Antibody Fv variants against a Bacteroidales nucleotidyltransferase domain

The target, a nucleotidyltransferase domain from Bacteroidales: MNRKELVKRLKYMIKSVAPNSQTILYGSEARGEAKQNSDIDILILVDKDTVSPMEEDVITAPIYDLEIETGTIISPIVMTRKAWEAAKRKTVFYYNVMKDGVLL

The starting Fv, numbered sequentially along each chain: VH: EVQLVESGGGLVQPGRSLRLSCTASGFLFWFFEMSWVRQAPGKGLEWVAEIKKDPYDYHTEYAESVKGRFTISRDDSKSIVYLQMNSLRTEDTALYYCTRNPNRNAKPWGDSDRYNAVWGKGTTVTVSS VL: DIQMTQSPSSVSASVGDRVTITCRASQSVSSYLNWYQQKPGKAPKLLIYAASSLKSGVPSRFSGSGSGTDFTLTISSLQPEDFASYFCQQYDRTPFTFGGGTKVEME

All structures and effects on binding described here came from a structure prediction model, and none was measured in a laboratory.

1. The first variant changed heavy tryptophan 30 to aspartate in CDR-H1. The tryptophan lay against target Leu45, Trp84, Glu85 and Met98 and hydrogen bonded to Glu85. Predicted binding was weaker, so the starting design remained the parent sequence. The variant could not be placed reliably on the target. A small acid was probably a poor match for a largely hydrophobic patch that already held a glutamate.

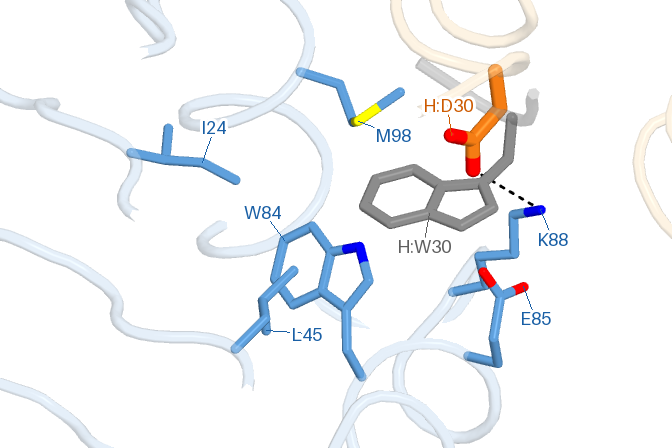
Heavy tryptophan 30 (gray) to aspartate (orange), with target residues including Leu45, Trp84, Glu85 and Met98 in blue. The close-ups each come from a single predicted structure, whose polar contacts are dashed; only those that persist from model to model count as bonds in the text.

2. Changing heavy tryptophan 30 to isoleucine put an aliphatic side chain in place of the same ring. This variant ranked worse and was dropped, and its binding mode was also uncertain. Hydrophobicity alone was apparently not enough: the site may need the indole's broad surface, its hydrogen bond to target Glu85, or both.

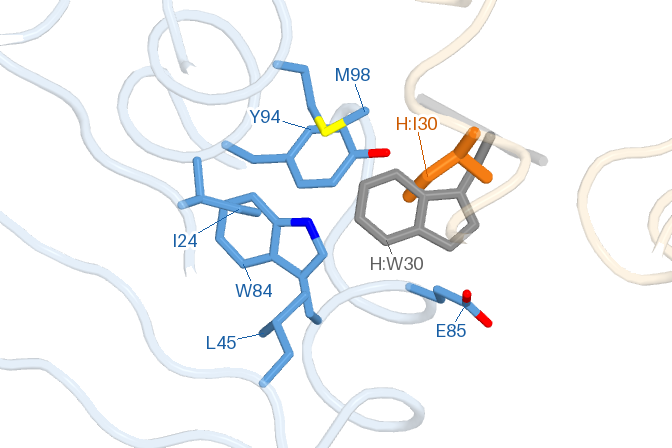
Heavy tryptophan 30 to isoleucine, near target Leu45, Trp84, Glu85 and Met98.

3. In CDR-H3, heavy arginine 114 was mutated to glutamate. The arginine touched target Leu103 and hydrogen bonded to Gln22 and the Leu104 backbone. The predicted effect was strongly positive, and this became the parent sequence. Heavy Glu114 kept only the Leu103 contact, while the backbone of heavy Pro108 gained a hydrogen bond to target Lys4. With target Lys11 and Lys15 nearby, reversing the charge may have mattered more than losing the arginine's hydrogen bonds.

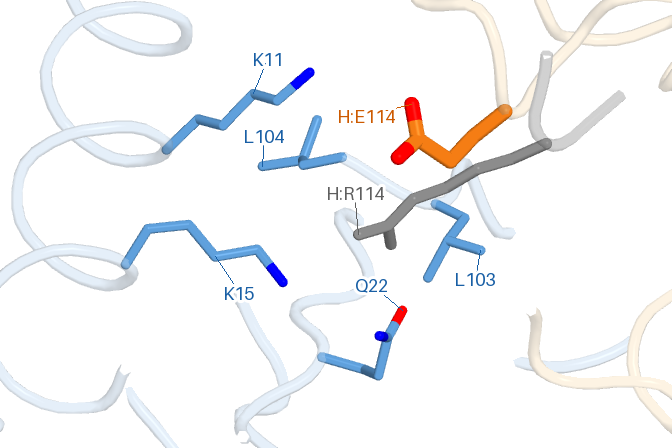
Heavy arginine 114 to glutamate, with target Lys11, Lys15, Gln22, Leu103 and Leu104.

4. Next came heavy tyrosine 56 to glutamate in CDR-H2, where the ring rested against target Lys99. The variant ranked about level with the parent sequence and was not kept. The glutamate only grazed Lys99, and heavy Tyr115 lost its packing against target Leu103. Placing an acid beside a lysine did not produce a salt bridge, and the ring's contact seemed dispensable.

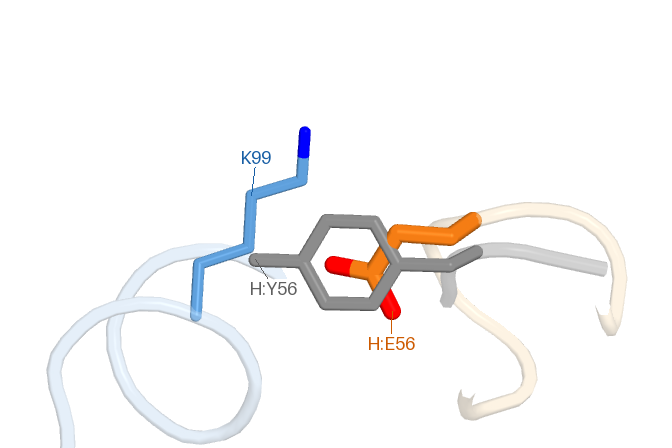
Heavy tyrosine 56 to glutamate, beside target Lys99.

5. Mutating heavy phenylalanine 31 to tyrosine added a hydroxyl to a CDR-H1 ring that sat against target Ile24, Met98, Gly101 and Leu103. Predicted binding was far weaker, and the phenylalanine stayed. The modelled complex was too uncertain for its contacts to be read. A likely explanation is that this nonpolar pocket offered the hydroxyl neither room nor a hydrogen bonding partner.

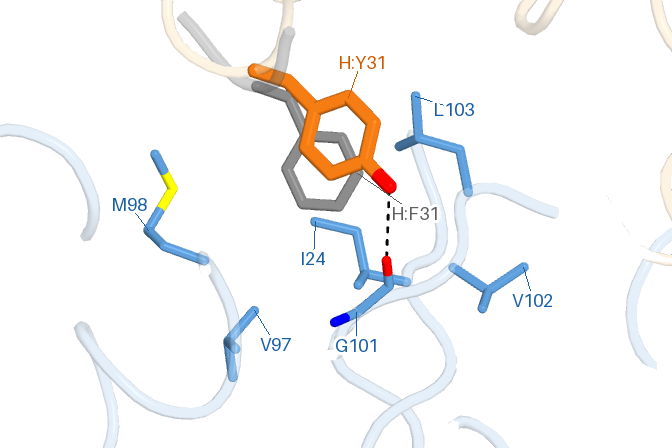
Heavy phenylalanine 31 to tyrosine, among target Ile24, Met98, Gly101 and Leu103.

6. Heavy glycine 110, a CDR-H3 residue with no consistent target contact, was changed to isoleucine. The variant was far superior by the score and became the parent sequence. The isoleucine met target Leu104, heavy Asn105 gained a hydrogen bond to the target Gly101 backbone, and heavy Trp109 traded target Leu25 and Val102 for Lys8. Heavy Pro108 lost its bond to target Lys4. Such widespread changes suggest that replacing a flexible glycine settled the loop differently, beyond adding a hydrophobic contact.

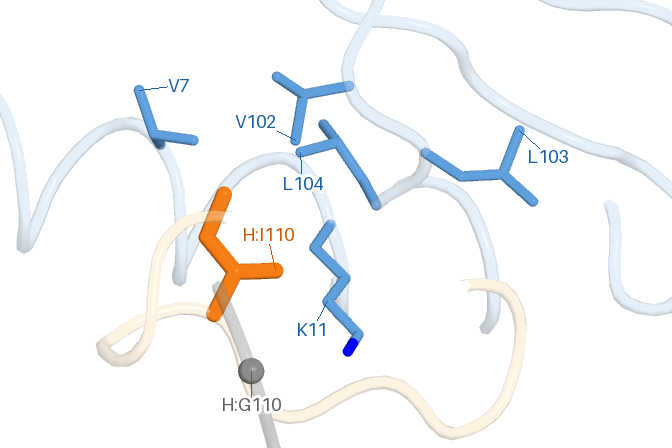
Heavy glycine 110 to isoleucine, with the old binder laid onto the new pose near target Val7, Lys11 and Leu104.

7. The mutation of heavy phenylalanine 31 to leucine replaced a ring that now contacted target Ile24, Gly101 and Leu103. It ranked far worse and was discarded. Leucine reached Ile24 and Leu103 but not Gly101. Heavy Lys53 also lost its packing against target Met98, and heavy Asn105 its hydrogen bonds to the backbone of target Lys99 and Gly101. The smaller side chain probably underfilled the pocket and loosened the neighbouring loops.

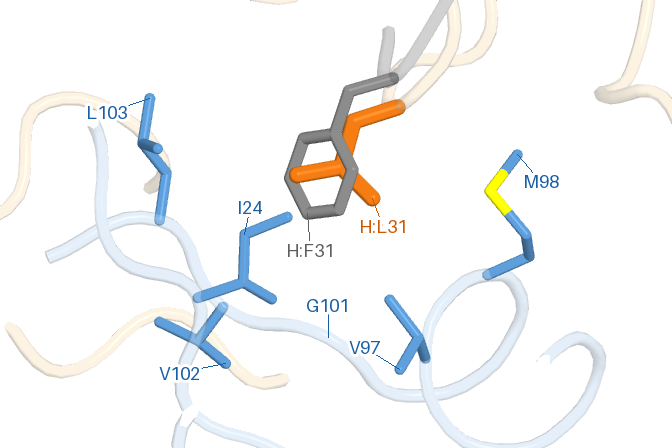
Heavy phenylalanine 31 to leucine, with target Ile24, Met98, Gly101 and Leu103.

8. Heavy tyrosine 115 was mutated to asparagine in CDR-H3. The tyrosine had contacted target Leu103 in the starting design but no longer held any stable contact. Predicted binding was stronger, and the mutation joined the parent sequence. The asparagine lay against Leu103 and hydrogen bonded to its backbone, although heavy Lys107 lost contact with target Val102. A compact polar residue presumably fitted the rearranged loop better than a bulky ring.

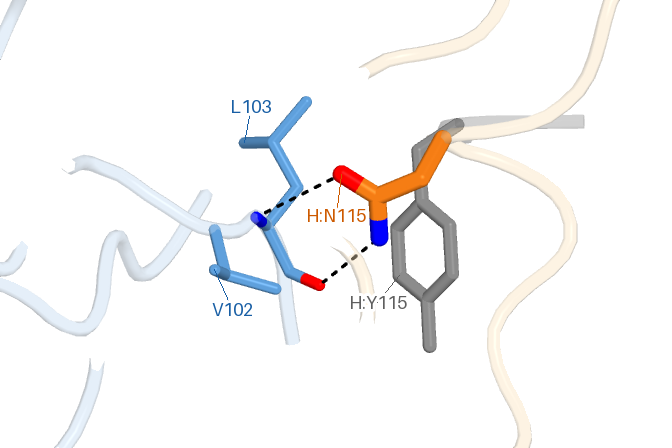
Heavy tyrosine 115 to asparagine, beside target Val102 and Leu103.

9. Another CDR-H3 variant took heavy lysine 107 to tyrosine. The lysine hydrogen bonded to the backbone of target Ala30. The predicted effect was neutral, and the parent sequence stood. Tyrosine found no lasting contact, which suggests that the lysine's bond contributed little.

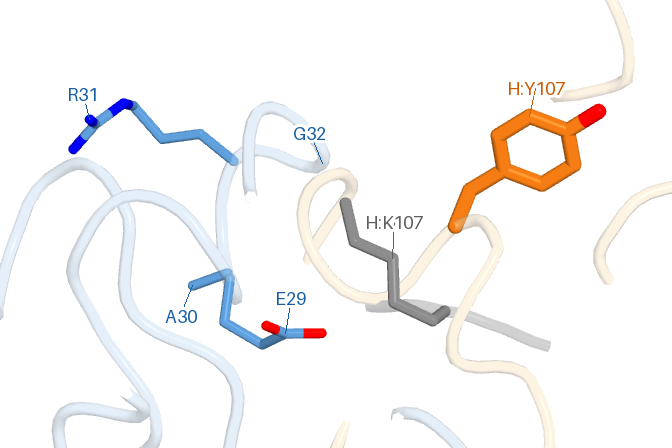
Heavy lysine 107 to tyrosine, near target Glu29, Ala30, Arg31 and Gly32.

10. Changing heavy asparagine 105 to glutamine lengthened a CDR-H3 residue that touched target Asp100 and hydrogen bonded to the backbone of Lys99, Asp100 and Gly101. The ranking hardly moved, and asparagine was retained. Glutamine still touched Asp100 but made none of those bonds, and heavy Lys107 lost its bond to target Ala30. The contacts do not explain why this cost so little, though exposed polar groups can often bond to water instead.

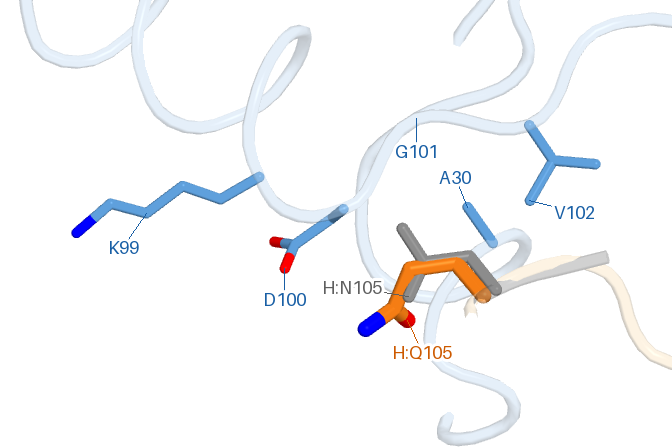
Heavy asparagine 105 to glutamine, alongside target Lys99, Asp100 and Gly101.

11. With heavy phenylalanine 31 to tryptophan, a larger ring replaced the one contacting target Ile24, Gly101 and Leu103. The variant was inferior by the score and was set aside. Tryptophan kept those partners and added target Val97 and Met98, so touching more did not mean fitting better. Together with tyrosine and leucine, this pointed to a pocket closely matched to a plain phenyl ring.

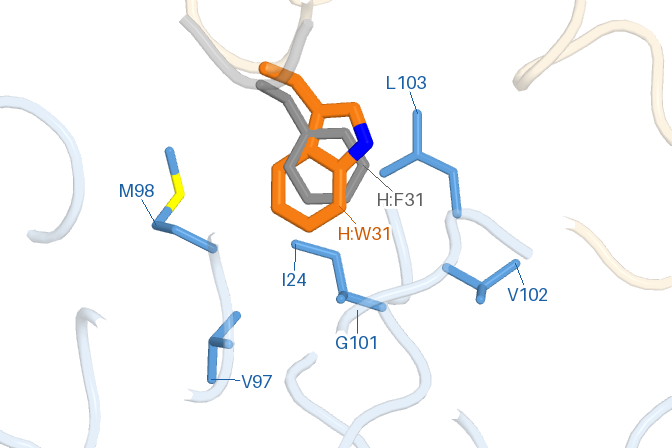
Heavy phenylalanine 31 to tryptophan, among target Ile24, Val97, Met98, Gly101 and Leu103.

12. Heavy serine 112 was changed to asparagine at a CDR-H3 position that only brushed target Lys11, Leu103 and Leu104. Predicted binding was essentially unchanged, so serine stayed. Asparagine made no persistent contact, while heavy Lys107 gained packing against target Ala30. Neither side chain at position 112 seemed engaged enough to matter.

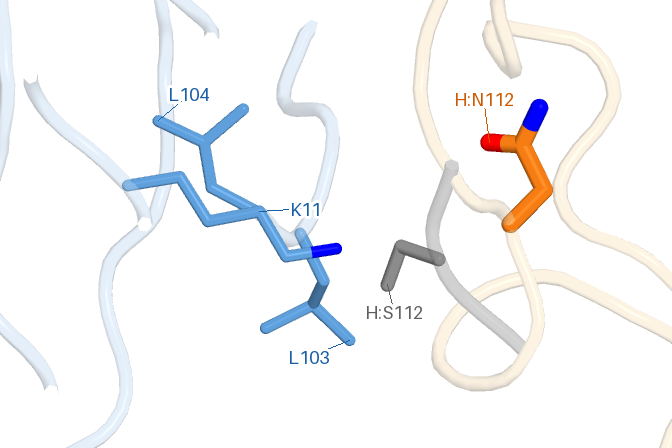
Heavy serine 112 to asparagine, near target Lys11, Leu103 and Leu104.

13. In CDR-H2, heavy aspartate 54 to glutamate extended an acid that formed a salt bridge with target Lys90 and a hydrogen bond with Tyr94. The variant ranked about the same and was not adopted. Glutamate kept the hydrogen bond but lost the salt bridge. That ion pair may have been worth little, as is common for a lysine on a surface loop.

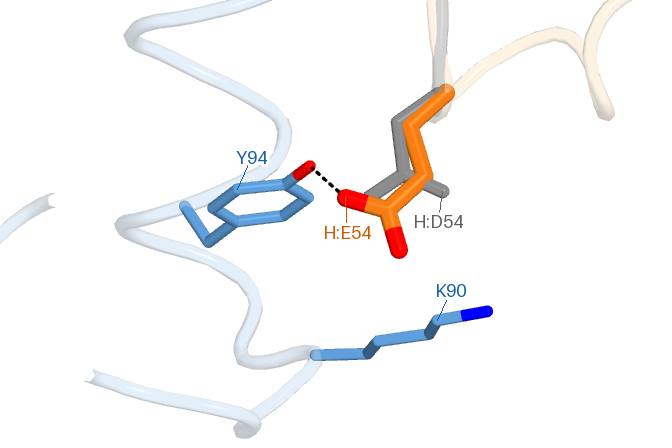
Heavy aspartate 54 to glutamate, with target Lys90 and Tyr94.

14. Heavy isoleucine 110, which rested on target Leu104, was mutated to proline. The two were comparable by the score, and isoleucine remained. Proline had no regular target contact, but heavy Trp109 picked up target Leu25, Glu29 and Val102. Heavy Lys107 lost its bond to target Ala30, and heavy Glu114 its contact with target Leu103. Since proline did about as well without touching Leu104, the earlier gain may have come largely from restricting the backbone, although the tryptophan's added contacts could also have compensated.

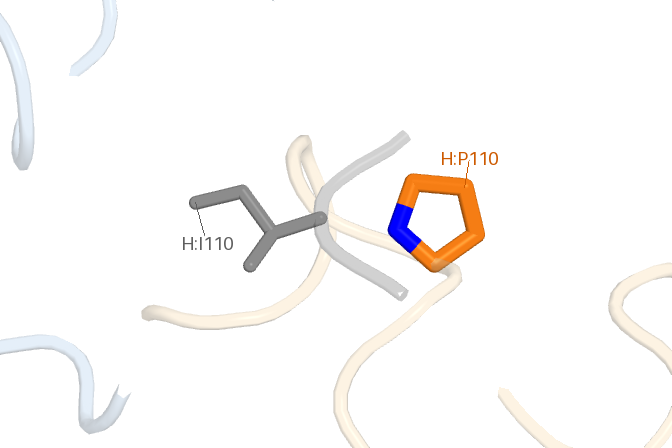
Heavy isoleucine 110 to proline, with the old binder superimposed on the new pose.

15. Mutating heavy tryptophan 109 to glutamine replaced a CDR-H3 ring lying along target Lys4, Val7 and Lys8, on a helix. The predicted effect was negligible, and the parent sequence was kept. Glutamine touched only Lys4, and heavy Ile110 shifted from target Leu104 to Val102. Unlike heavy Trp30, this tryptophan appeared replaceable, perhaps because it mostly covered flexible lysines.

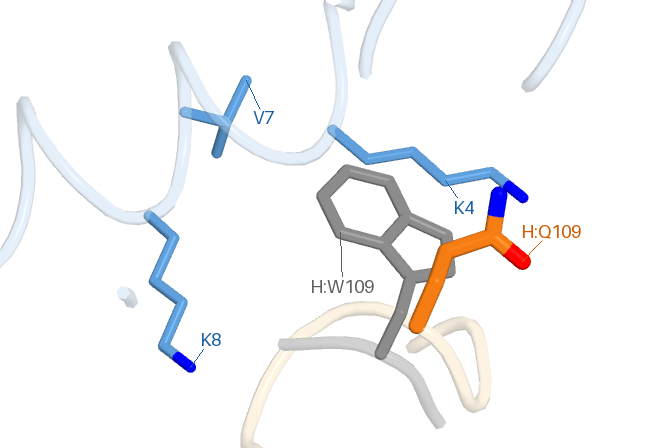
Heavy tryptophan 109 to glutamine, beside target Lys4, Val7 and Lys8.

16. Heavy proline 55 was changed to valine in CDR-H2, where it nestled against target Tyr94, Tyr95, Met98 and Lys99. Predicted binding was similar, and proline stayed. Valine contacted the same residues, so a small nonpolar side chain probably mattered more here than proline's particular backbone geometry.

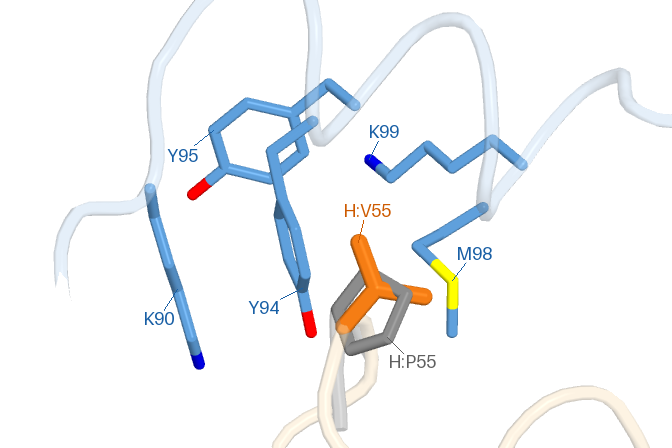
Heavy proline 55 to valine, with target Tyr94, Tyr95, Met98 and Lys99.

17. Heavy aspartate 111 was mutated to isoleucine in CDR-H3. The aspartate hydrogen bonded to target Lys11 through its own backbone. This variant ranked alongside the parent sequence and was not carried forward. The bond survived, heavy Ile110 gained contact with target Val102, and heavy Lys107 lost its bond to target Ala30. A main-chain interaction plausibly explains why such different side chains were tolerated.

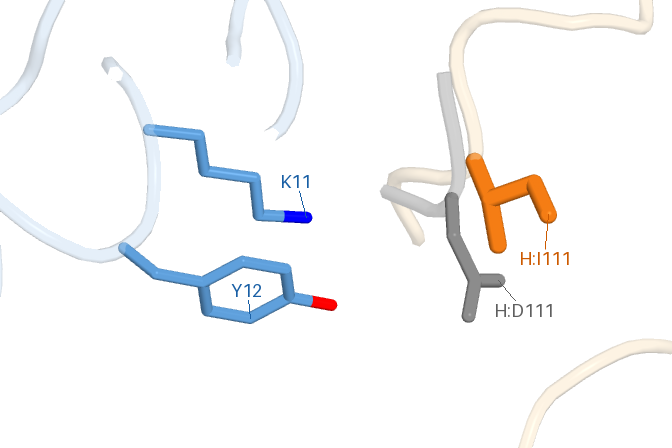
Heavy aspartate 111 to isoleucine, near target Lys11 and Tyr12.

The best design overall was variant 8, which combined heavy arginine 114 to glutamate, glycine 110 to isoleucine and tyrosine 115 to asparagine. It ranked far better than the start, and its interface was predicted with confidence.

Its sequence: VH: EVQLVESGGGLVQPGRSLRLSCTASGFLFWFFEMSWVRQAPGKGLEWVAEIKKDPYDYHTEYAESVKGRFTISRDDSKSIVYLQMNSLRTEDTALYYCTRNPNRNAKPWIDSDENNAVWGKGTTVTVSS VL: DIQMTQSPSSVSASVGDRVTITCRASQSVSSYLNWYQQKPGKAPKLLIYAASSLKSGVPSRFSGSGSGTDFTLTISSLQPEDFASYFCQQYDRTPFTFGGGTKVEME

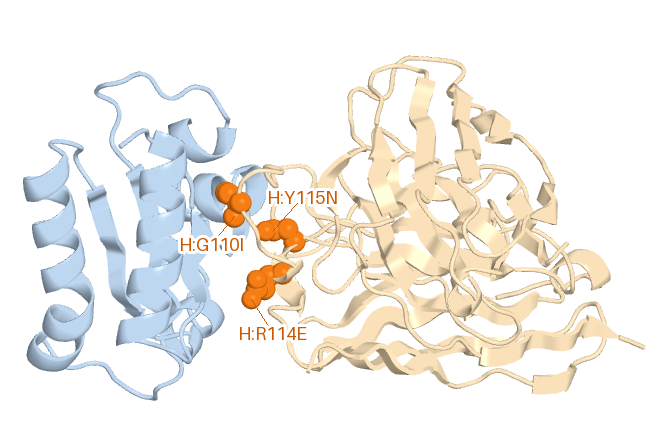
The whole final complex, with the target pale blue, the binder pale orange and side chains that differ from the start as orange spheres.

The predictions favored a heavy-chain interface anchored by two CDR-H1 aromatics: Trp30 against target Leu45, Trp84, Glu85 and Met98, and Phe31 against target Ile24, Gly101 and Leu103. In CDR-H3, they preferred isoleucine or proline over glycine at heavy 110, an acid at heavy 114 near the target's lysines, and a small amide at heavy 115 able to bond to the target Leu103 backbone. Heavy 54 accepted either acid and heavy 55 either proline or valine, while heavy 56, 105, 107, 109, 111 and 112 each tolerated the one substitution tried. The things to avoid, by these predictions, were shrinking heavy Trp30, altering the size or polarity of heavy Phe31, and leaving arginine at heavy 114.